The target is the putative endonuclease SegE-like GIY-YIG domain-containing protein from Gammaproteobacteria, and the binder is a nanobody.

Target sequence: MEAWQYNEDWSEEELTNGSYVGFVYLFQFEDNTSYIGSKQMYKRVKDIKKLKDSSIENGWREYSSSSKIVNSKIQEGLNYTRTILWAFPTMKETLFVETALIINEGLKTGNLNLAVMHKARLPSGKDAVRIRGILQSLYEILN
Starting nanobody sequence: DVQLQASGGGSVQAGGSLRLSCVASQNIFSDSYSGWYRQVPGSQRERVALIYDDDTAYAGSVEGRFTISRDNAKNSIYLQMNNLKPEDSAVYYCRAIFVGPYWGQGTQVTVSS

Computed backbone of the complex, before any changes:
């Protein structure tokens, strides 16, 4: 399994300092295919306010996706990178941003995402301003 | 750019108290998760306390002894640290989790037995 790469200023140290519970990621394969996903970092912890010293990691370090196609390409030995793009203090925000990225990327040639299955209320007020800024940064990176 | 400046550190004997202050150059604490982190040499920075709206969260080792607060009019958050222990010795950093993982300068807290 290739080690996680990190978008720009992100790092394992930042990811694991107690500020985040989920992240969105990108797989890129040598055959020019790609996949957007998300991962919950701690078992049964969906909000940073519930993260405790006793919380247990949710297998994210070796995680390869729930996608059968992604896992098949990895098992067949295609070269790939896996990159943590952004992390969030709630799974609600994590899943919302994942949904937005899949919509933005999913109609491009070579994208492996097949569906958007998440129901979400739109963020509002100050949360909307913050999430829109994050999405603008991610869209610039992914374009 | 948002600039954060932490202050109020110092030396204190075990059982003592300190109050840390963090001032932002812009009004950002009302809009984001904000908090205090600490670091000892050789370790990563670890969450100590967070505040968002009316909700707070604390590391287990400081719960009941430390209190985070926010004053939006002064663009500031605070950490009241009571019943300090030698294991609380660290450099303390404040931050807002707005856009991107930015850190400012820290303030040293040293607790002697």
């Amino acid at each position: 399994m290739e080690a996680w790469q990190y978008n720009e200023d992100w790092s394992e140290e930042e990811l694991t300092n107690g500020s985040y519970v989920g992240f969105v990621y990108l797989f890129q394969f040598e055959d020019n295919t790609s996949y957007i996903g998300s991962k919950q970092m701690y078992k049964r912890v969906k909000d940073i306010k519930k993260l405790k010293d006793s919380s247990i990691e949710n297998g994210w370090r070796e995680y390869s996706s729930s996608s059968k196609i992604v896992n098949s390409k990895i098992q067949e030995g295609l070269n790939y990178t896996r990159t943590i793009l952004w992390a969030f203090p709630t799974m609600k925000e994590t899943l919302f941003v994942e949904t937005a990225l899949i919509i933005n990327e999913g109609l491009k040639t070579g994208n492996l995402n097949l569906a958007v299955m998440h129901k979400a209320r739109l963020p509002s007020g100050k949360d909307a301003v913050r999430i829109r800024g994050i999405l603008q940064s991610l869209y610039e990176i992914l374009n | 750019d948002v600039q954060l400046q932490a202050s109020g550190g110092g030396s204190v004997q075990a059982g003592g108290s300190l109050r840390l202050s963090c001032v932002a150059s812009q009004n950002i604490f009302s809009d984001s998760y904000s908090g205090w982190y600490r670091q000892v040499p050789g370790s990563q920075r670890e969450r100590v306390a967070l505040i968002y709206d009316d909700d707070t969260a604390y590391a287990g080792s400081v719960e009941g002894r430390f209190t985070i607060s926010r004053d939006n009019a002064k663009n500031s958050i605070y950490l009241q640290m009571n019943n300090l222990k030698p294991e609380d010795s660290a450099v303390y950093y404040c931050r807002a989790i707005f856009v991107g993982p930015y850190w400012g300068q820290g303030t040293q807290v040293t607790v002697s037995s």

Every structure and every binding outcome below is inferred by computation; none was measured. Residues are numbered sequentially along each chain, not by an antibody scheme.

The first variant carries A57V, in CDR2. Predicted affinity annotation (A57V): improvement over the parent sequence, which here is the starting nanobody. A57 already touches the target's K49, and V57 sits against the same lysine. Valine offers more nonpolar surface to the aliphatic part of that side chain, which may be the reason. V57 joins the parent sequence.

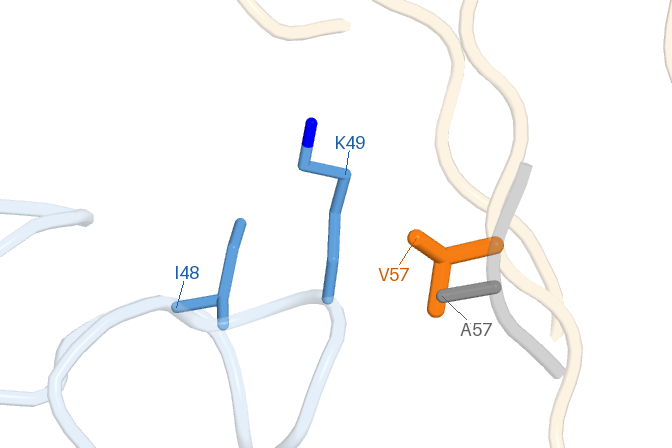
A57V beside target residues I48 and K49, with the old side chain in gray, the new one in orange and the target's residues in blue. Throughout, dashed lines are the polar contacts of just the one model drawn; only those that persist from model to model count as bonds in the text.

The next variant combines V57Y in CDR2 with I97L in CDR3. Under V57Y and I97L, the predicted affinity of this binder moves downward. Y57 stays against K49 and adds a hydrogen bond to the backbone of the target's L51. L97 moves off S19 and onto Y20, while the binder's Q44 loses its hydrogen bond to the backbone of T16. The pair cannot be split, so neither edit takes the blame. The parent sequence keeps V57 and I97.

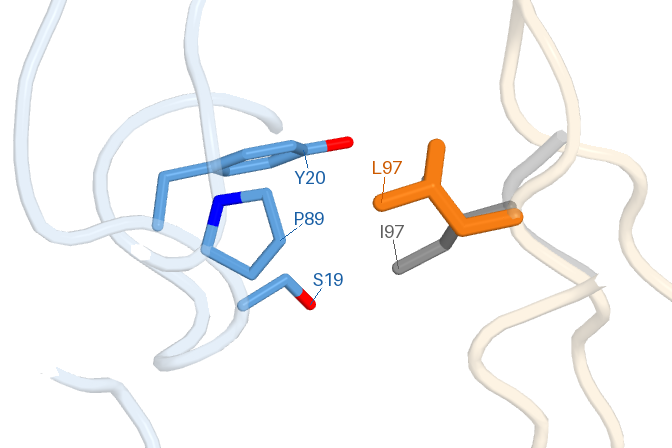
I97L beside target residues S19, Y20 and P89.

R95E reverses a charge in CDR3. By computed annotation, R95E in the binder leaves binding to the target as is. R95 forms a salt bridge with the target's E14 and a hydrogen bond to S19. E95 keeps the bond to S19 but now faces E14 with the same negative charge. That ought to cost something. The binder's W103 does settle against E14, which may compensate, but the contacts do not settle the matter. R95 stays.

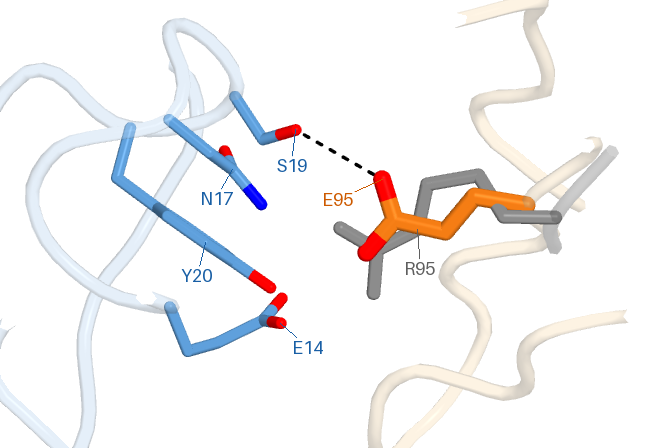
R95E beside target residues E14, N17, S19 and Y20.

D55E lengthens an acidic side chain in CDR2. Predicted affinity annotation (D55E): no departure from the parent sequence. D55 pairs with the positive charge of the target's K49, and E55 keeps that salt bridge. The likely reason is simple: the charge is conserved, and one extra carbon changes little. D55 stays.

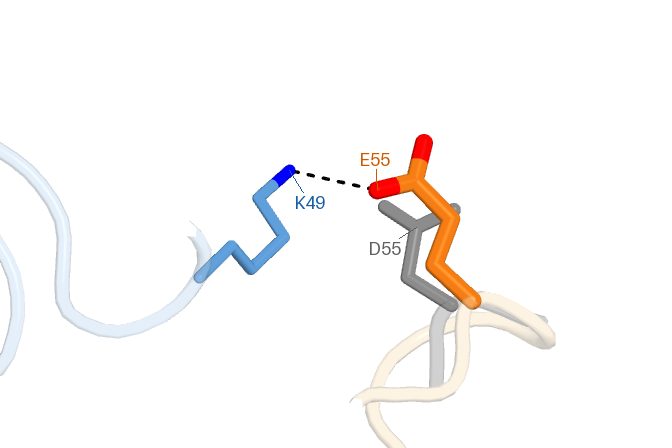
D55E beside target residue K49.

I97R replaces a greasy CDR3 side chain with a long, charged one. Under I97R, the predicted affinity of this binder does not move. I97 rests on the target's S19; R97 instead lies against W10 and forms a salt bridge with E14. Meanwhile R95 loses its hydrogen bond to S19, and Y33 loses its contact with I48. The new charge pair perhaps offsets those losses. I97 stays.

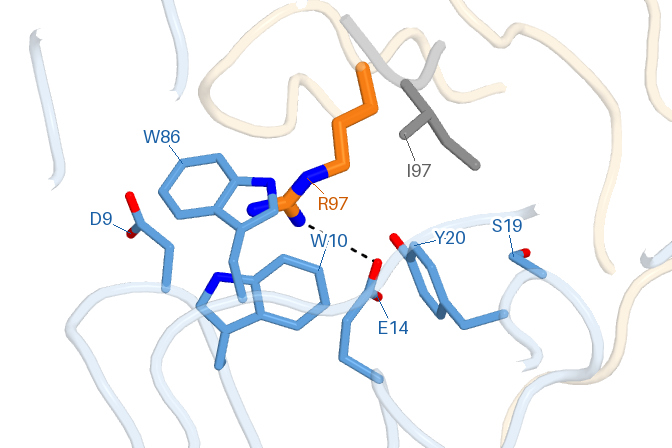
I97R beside target residues D9, W10, E14, S19, Y20 and W86.

Now two aromatic residues change together: Y33R in CDR1 and F98I in CDR3. By computed annotation, this pair in the binder greatly weakens binding to the target. In the parent sequence, Y33 lies against the target's I48 and P89, and F98 against R130. Neither R33 nor I98 is placed with any confidence in the model. Losing two aromatic surfaces at once may explain the drop, but nothing here separates the edits. Y33 and F98 stay.

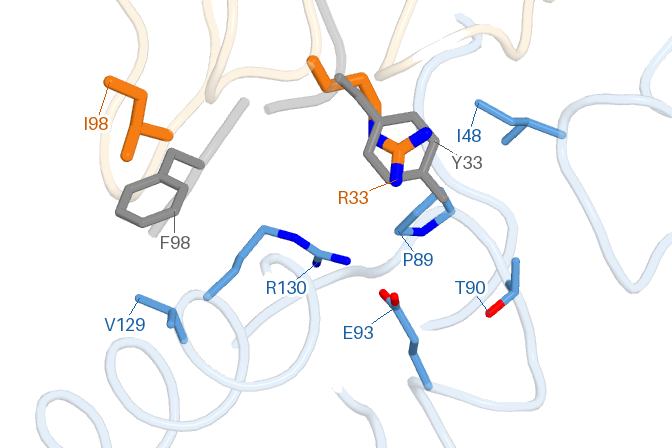
Y33R and F98I beside target residues I48, P89, T90, E93, V129 and R130.

I97V trims one carbon from the CDR3 isoleucine. Predicted affinity annotation (I97V): decline from the parent sequence. I97 rests on the target's S19, whereas V97 makes only marginal contact with Y20 and R130. The shorter side chain probably fills the space less well. I97 stays.

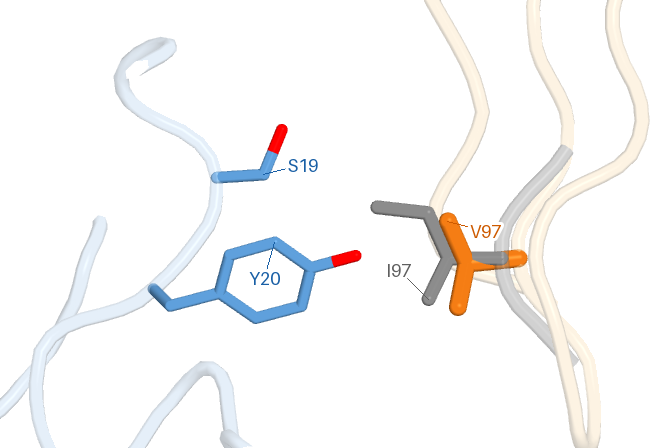
I97V beside target residues S19 and Y20.

R95Y puts an aromatic ring where the CDR3 arginine was. Under R95Y, the predicted affinity of this binder moves downward. Y95 hydrogen-bonds to the target's E14, S19 and Y20 and also lies against S19, so it is hardly short of contacts. What goes is the salt bridge with E14, along with Q44's hydrogen bond to the backbone of T16. Yet R95E lost that same salt bridge at no predicted cost, so the missing charge pair alone is not a sufficient explanation. R95 stays.

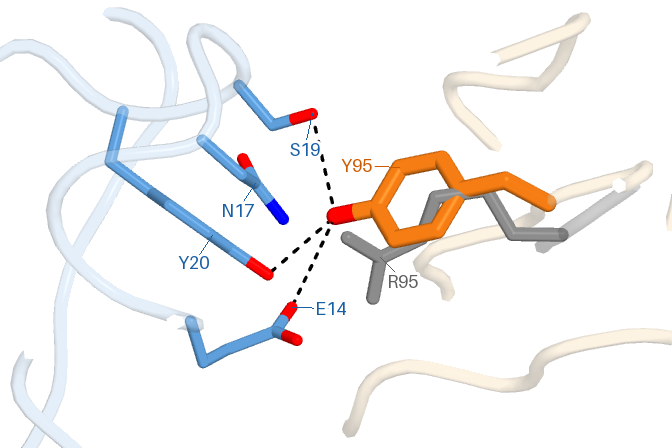
R95Y beside target residues E14, N17, S19 and Y20.

V99A shrinks a nonpolar side chain in CDR3. By computed annotation, V99A in the binder strengthens binding to the target. V99 touches the target's W86, G133 and I134; A99 keeps only faint contact with W86 and R130. Elsewhere, I97 reaches P89 and P101 reaches D9, but Y52 gives up its hydrogen bond to D127. Perhaps a smaller residue gives its neighbors more room, though the contacts alone do not explain the gain. A99 joins V57 in the parent sequence.

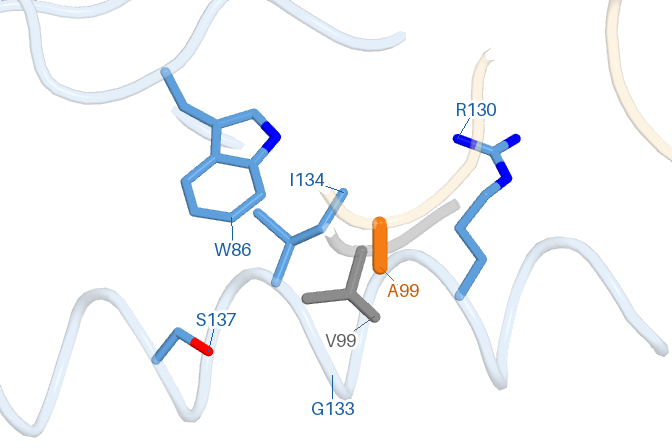
V99A beside target residues W86, R130, G133, I134 and S137.

The next variant pairs D55R in CDR2 with P101H in CDR3. Predicted affinity annotation (D55R and P101H): large decline from the parent sequence. D55's salt bridge with the target's K49 gives way to two positive charges facing each other, which plausibly hurts. H101 stays against W10 and E14 and hydrogen-bonds to the backbone of D9, but W103 loses its hydrogen bond to E14. The edits came together, so their shares are unknown. D55 and P101 stay.

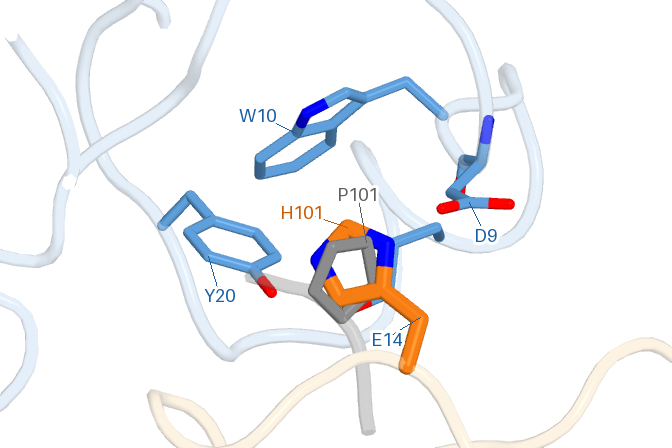
P101H beside target residues D9, W10, E14 and Y20.

Another pair: S30D in CDR1 and I97W in CDR3. Under S30D and I97W, the predicted affinity of this binder moves sharply downward. On paper both gain. D30 forms a salt bridge with the target's K126, and W97 hydrogen-bonds to Y20 while covering Y20, P89, R130 and I134. However, P101 loses D9 and W10. The bulk of tryptophan may disturb the rest of the loop, but the pair cannot be untangled. S30 and I97 stay.

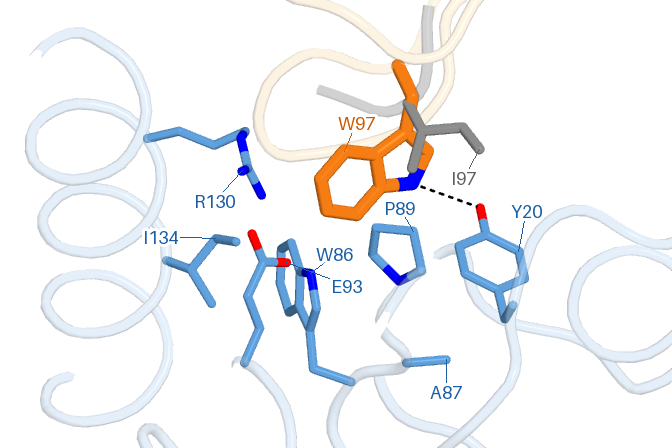
I97W beside target residues Y20, W86, A87, P89, E93, R130 and I134.

D55W swaps the CDR2 acid for a large aromatic residue. By computed annotation, D55W in the binder weakens binding to the target. W55 covers the target's I48 and K49, but the salt bridge with K49 is gone. Added surface apparently does not make up for the lost charge pair. D55 stays.

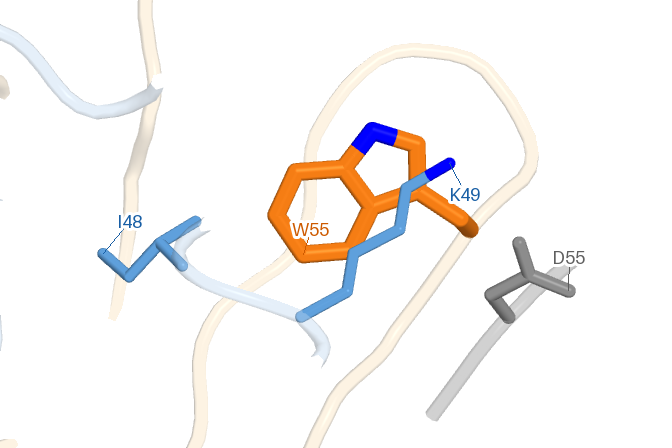
D55W beside target residues I48 and K49.

G100N adds a polar side chain to CDR3 at a position that had none. Predicted affinity annotation (G100N): decline from the parent sequence. G100 only grazes the target's W10 and W86, and N100 only grazes W86, so the direct change is small. Nearby, R95 loses its hydrogen bond to Y20, and I97 loses P89. The loop may simply tolerate a side chain poorly here. G100 stays.

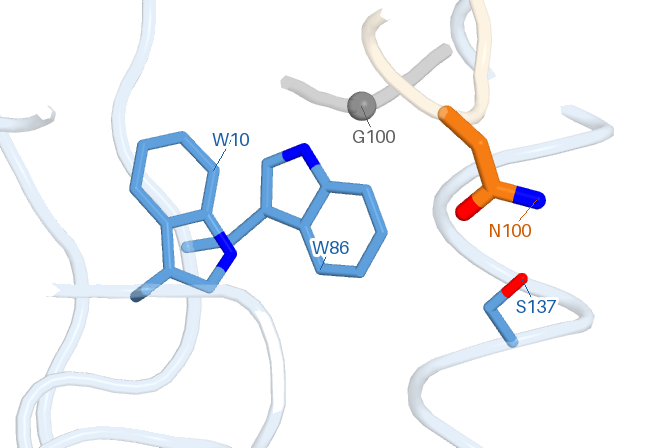
G100N beside target residues W10, W86 and S137.

Y33K returns to CDR1, this time with a single edit. Under Y33K, the predicted affinity of this binder does not move. Y33 hydrogen-bonds to the target's D47 and lies against I48 and P89; K33 holds no lasting contact. Y52 takes up the bond to D47, which may make good part of the loss. The result also cautions against blaming the earlier Y33R and F98I drop on position 33 alone. Y33 stays.

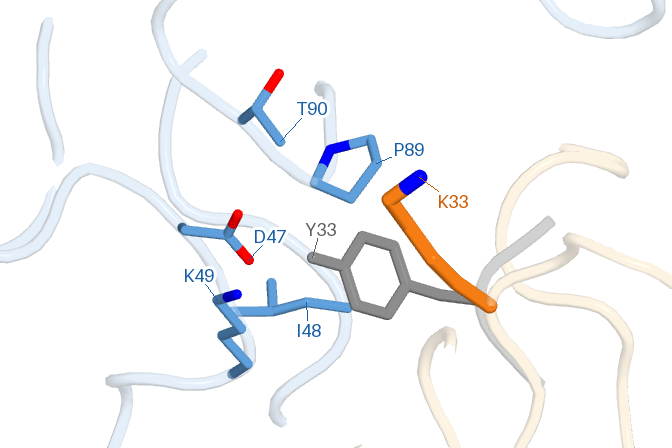
Y33K beside target residues D47, I48, K49, P89 and T90.

S30A in CDR1 and P101L in CDR3 arrive together. By computed annotation, this pair in the binder strengthens binding to the target. L101 touches the same target residues as P101: D9, W10 and E14. The backbone of A30 now hydrogen-bonds to K126, and Y52 recovers both its contact with K126 and its hydrogen bond to D127. Leucine's flexible, greasy side chain may suit W10, but this variant cannot apportion the credit. Both edits join the parent sequence, alongside V57 and A99.

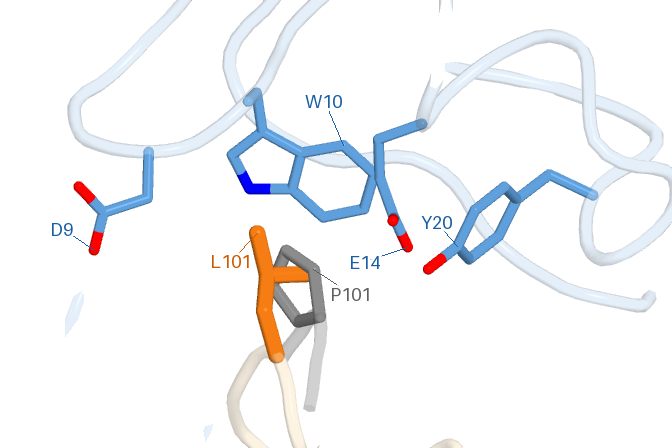
P101L beside target residues D9, W10, E14 and Y20.

D53R in CDR2 is combined with L101N in CDR3. Predicted affinity annotation (D53R and L101N): large decline from the parent sequence. D53 forms a salt bridge with the target's K126; R53 has the wrong charge for that and finds no stable partner. N101 keeps only a hydrogen bond to the backbone of D9, losing W10 and E14. Both changes look costly, but they are not separated. D53 and L101 stay.

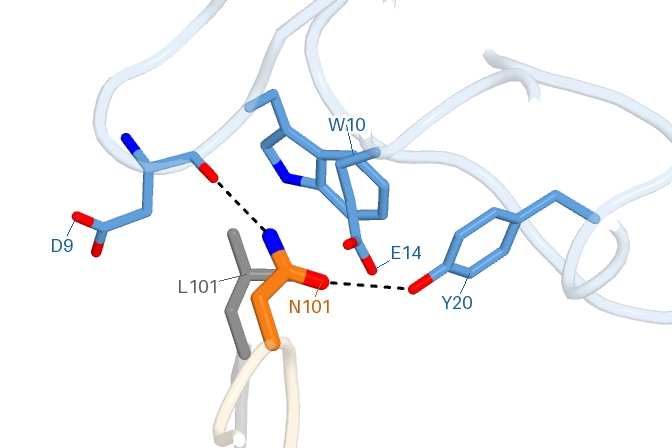
L101N beside target residues D9, W10, E14 and Y20.

L101V shortens the CDR3 leucine. Under L101V, the predicted affinity of this binder moves downward. V101 still touches the target's W10 but no longer D9 or E14, and the backbone-to-backbone hydrogen bond between the binder's R47 and the target's N17 disappears. Valine's smaller reach is the likely reason. L101 stays.

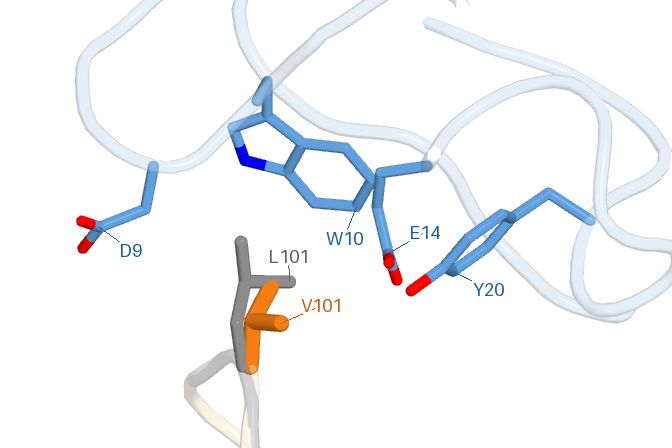
L101V beside target residues D9, W10, E14 and Y20.

L101P restores the original proline while A30 remains. By computed annotation, L101P in the binder weakens binding to the target. P101 touches D9, W10 and E14 just as L101 does, but A30's backbone bond to K126 and both of Y52's contacts, with K126 and D127, are lost. This isolates leucine's advantage over proline when A30 is present; what S30A contributes by itself remains unknown. L101 stays.

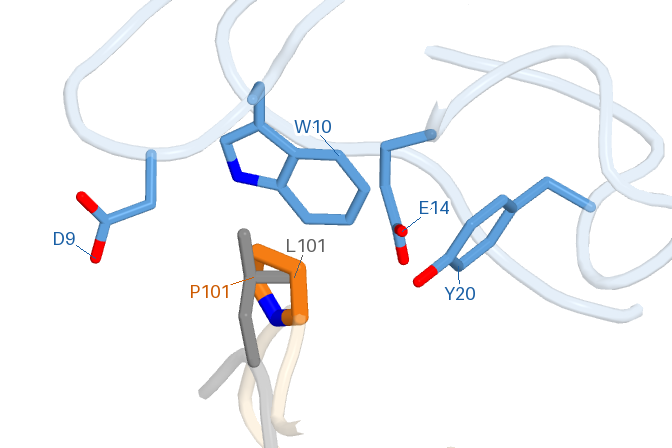
L101P beside target residues D9, W10, E14 and Y20.

The best design overall is therefore the parent sequence carrying S30A, A57V, V99A and P101L, with a large predicted improvement over the starting nanobody.

Final nanobody sequence: DVQLQASGGGSVQAGGSLRLSCVASQNIFADSYSGWYRQVPGSQRERVALIYDDDTVYAGSVEGRFTISRDNAKNSIYLQMNNLKPEDSAVYYCRAIFAGLYWGQGTQVTVSS

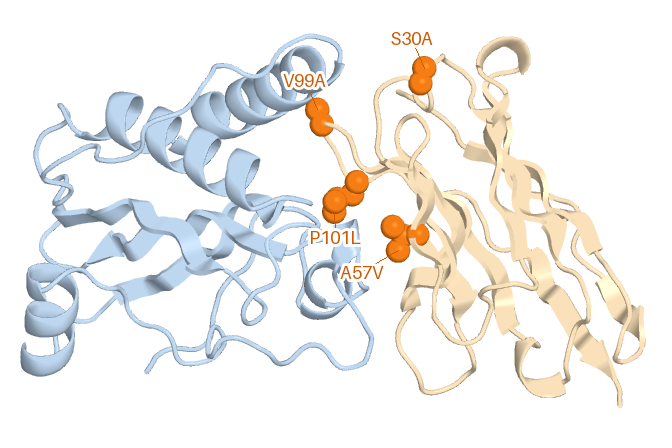
The whole final complex, with the target in pale blue, the binder in pale orange and the side chains that differ from the start as orange spheres.

What does this target want from a binder? The predictions favor acids facing its lysines. At position 55, aspartate or glutamate serves K49 equally well, while tryptophan does worse; arginine fell badly, though alongside P101H. D53 pairs with K126 and is best kept acidic, with the caution that D53R was tested only with L101N.

Near the target's W10 and E14, position 101 favors leucine: valine and proline each do worse, and asparagine and histidine appeared only in pairs that fell sharply. Position 97 favors isoleucine, with arginine about equal. Valine is worse, and leucine and tryptophan failed only in company. Position 95 accepts arginine or glutamate but not tyrosine, for reasons the contacts leave open.

Small residues matter too. The predictions favor alanine over valine at 99, glycine over asparagine at 100, and valine over alanine at 57. Position 33 tolerates tyrosine or lysine, and F98 is worth keeping because its only replacement came in a failing pair. Alanine at 30 belongs to the best design, but its own effect is unproven.

The framework residues Y37, Q44, R47 and W103 also hold the modelled interface, bonding to target residues from E13 to L51. None was edited, so keeping them is prudent rather than tested. Above all, avoid placing positive charge against K49 or K126, and do not judge an edit by its contact count: several variants gained contacts and were still predicted to bind less well.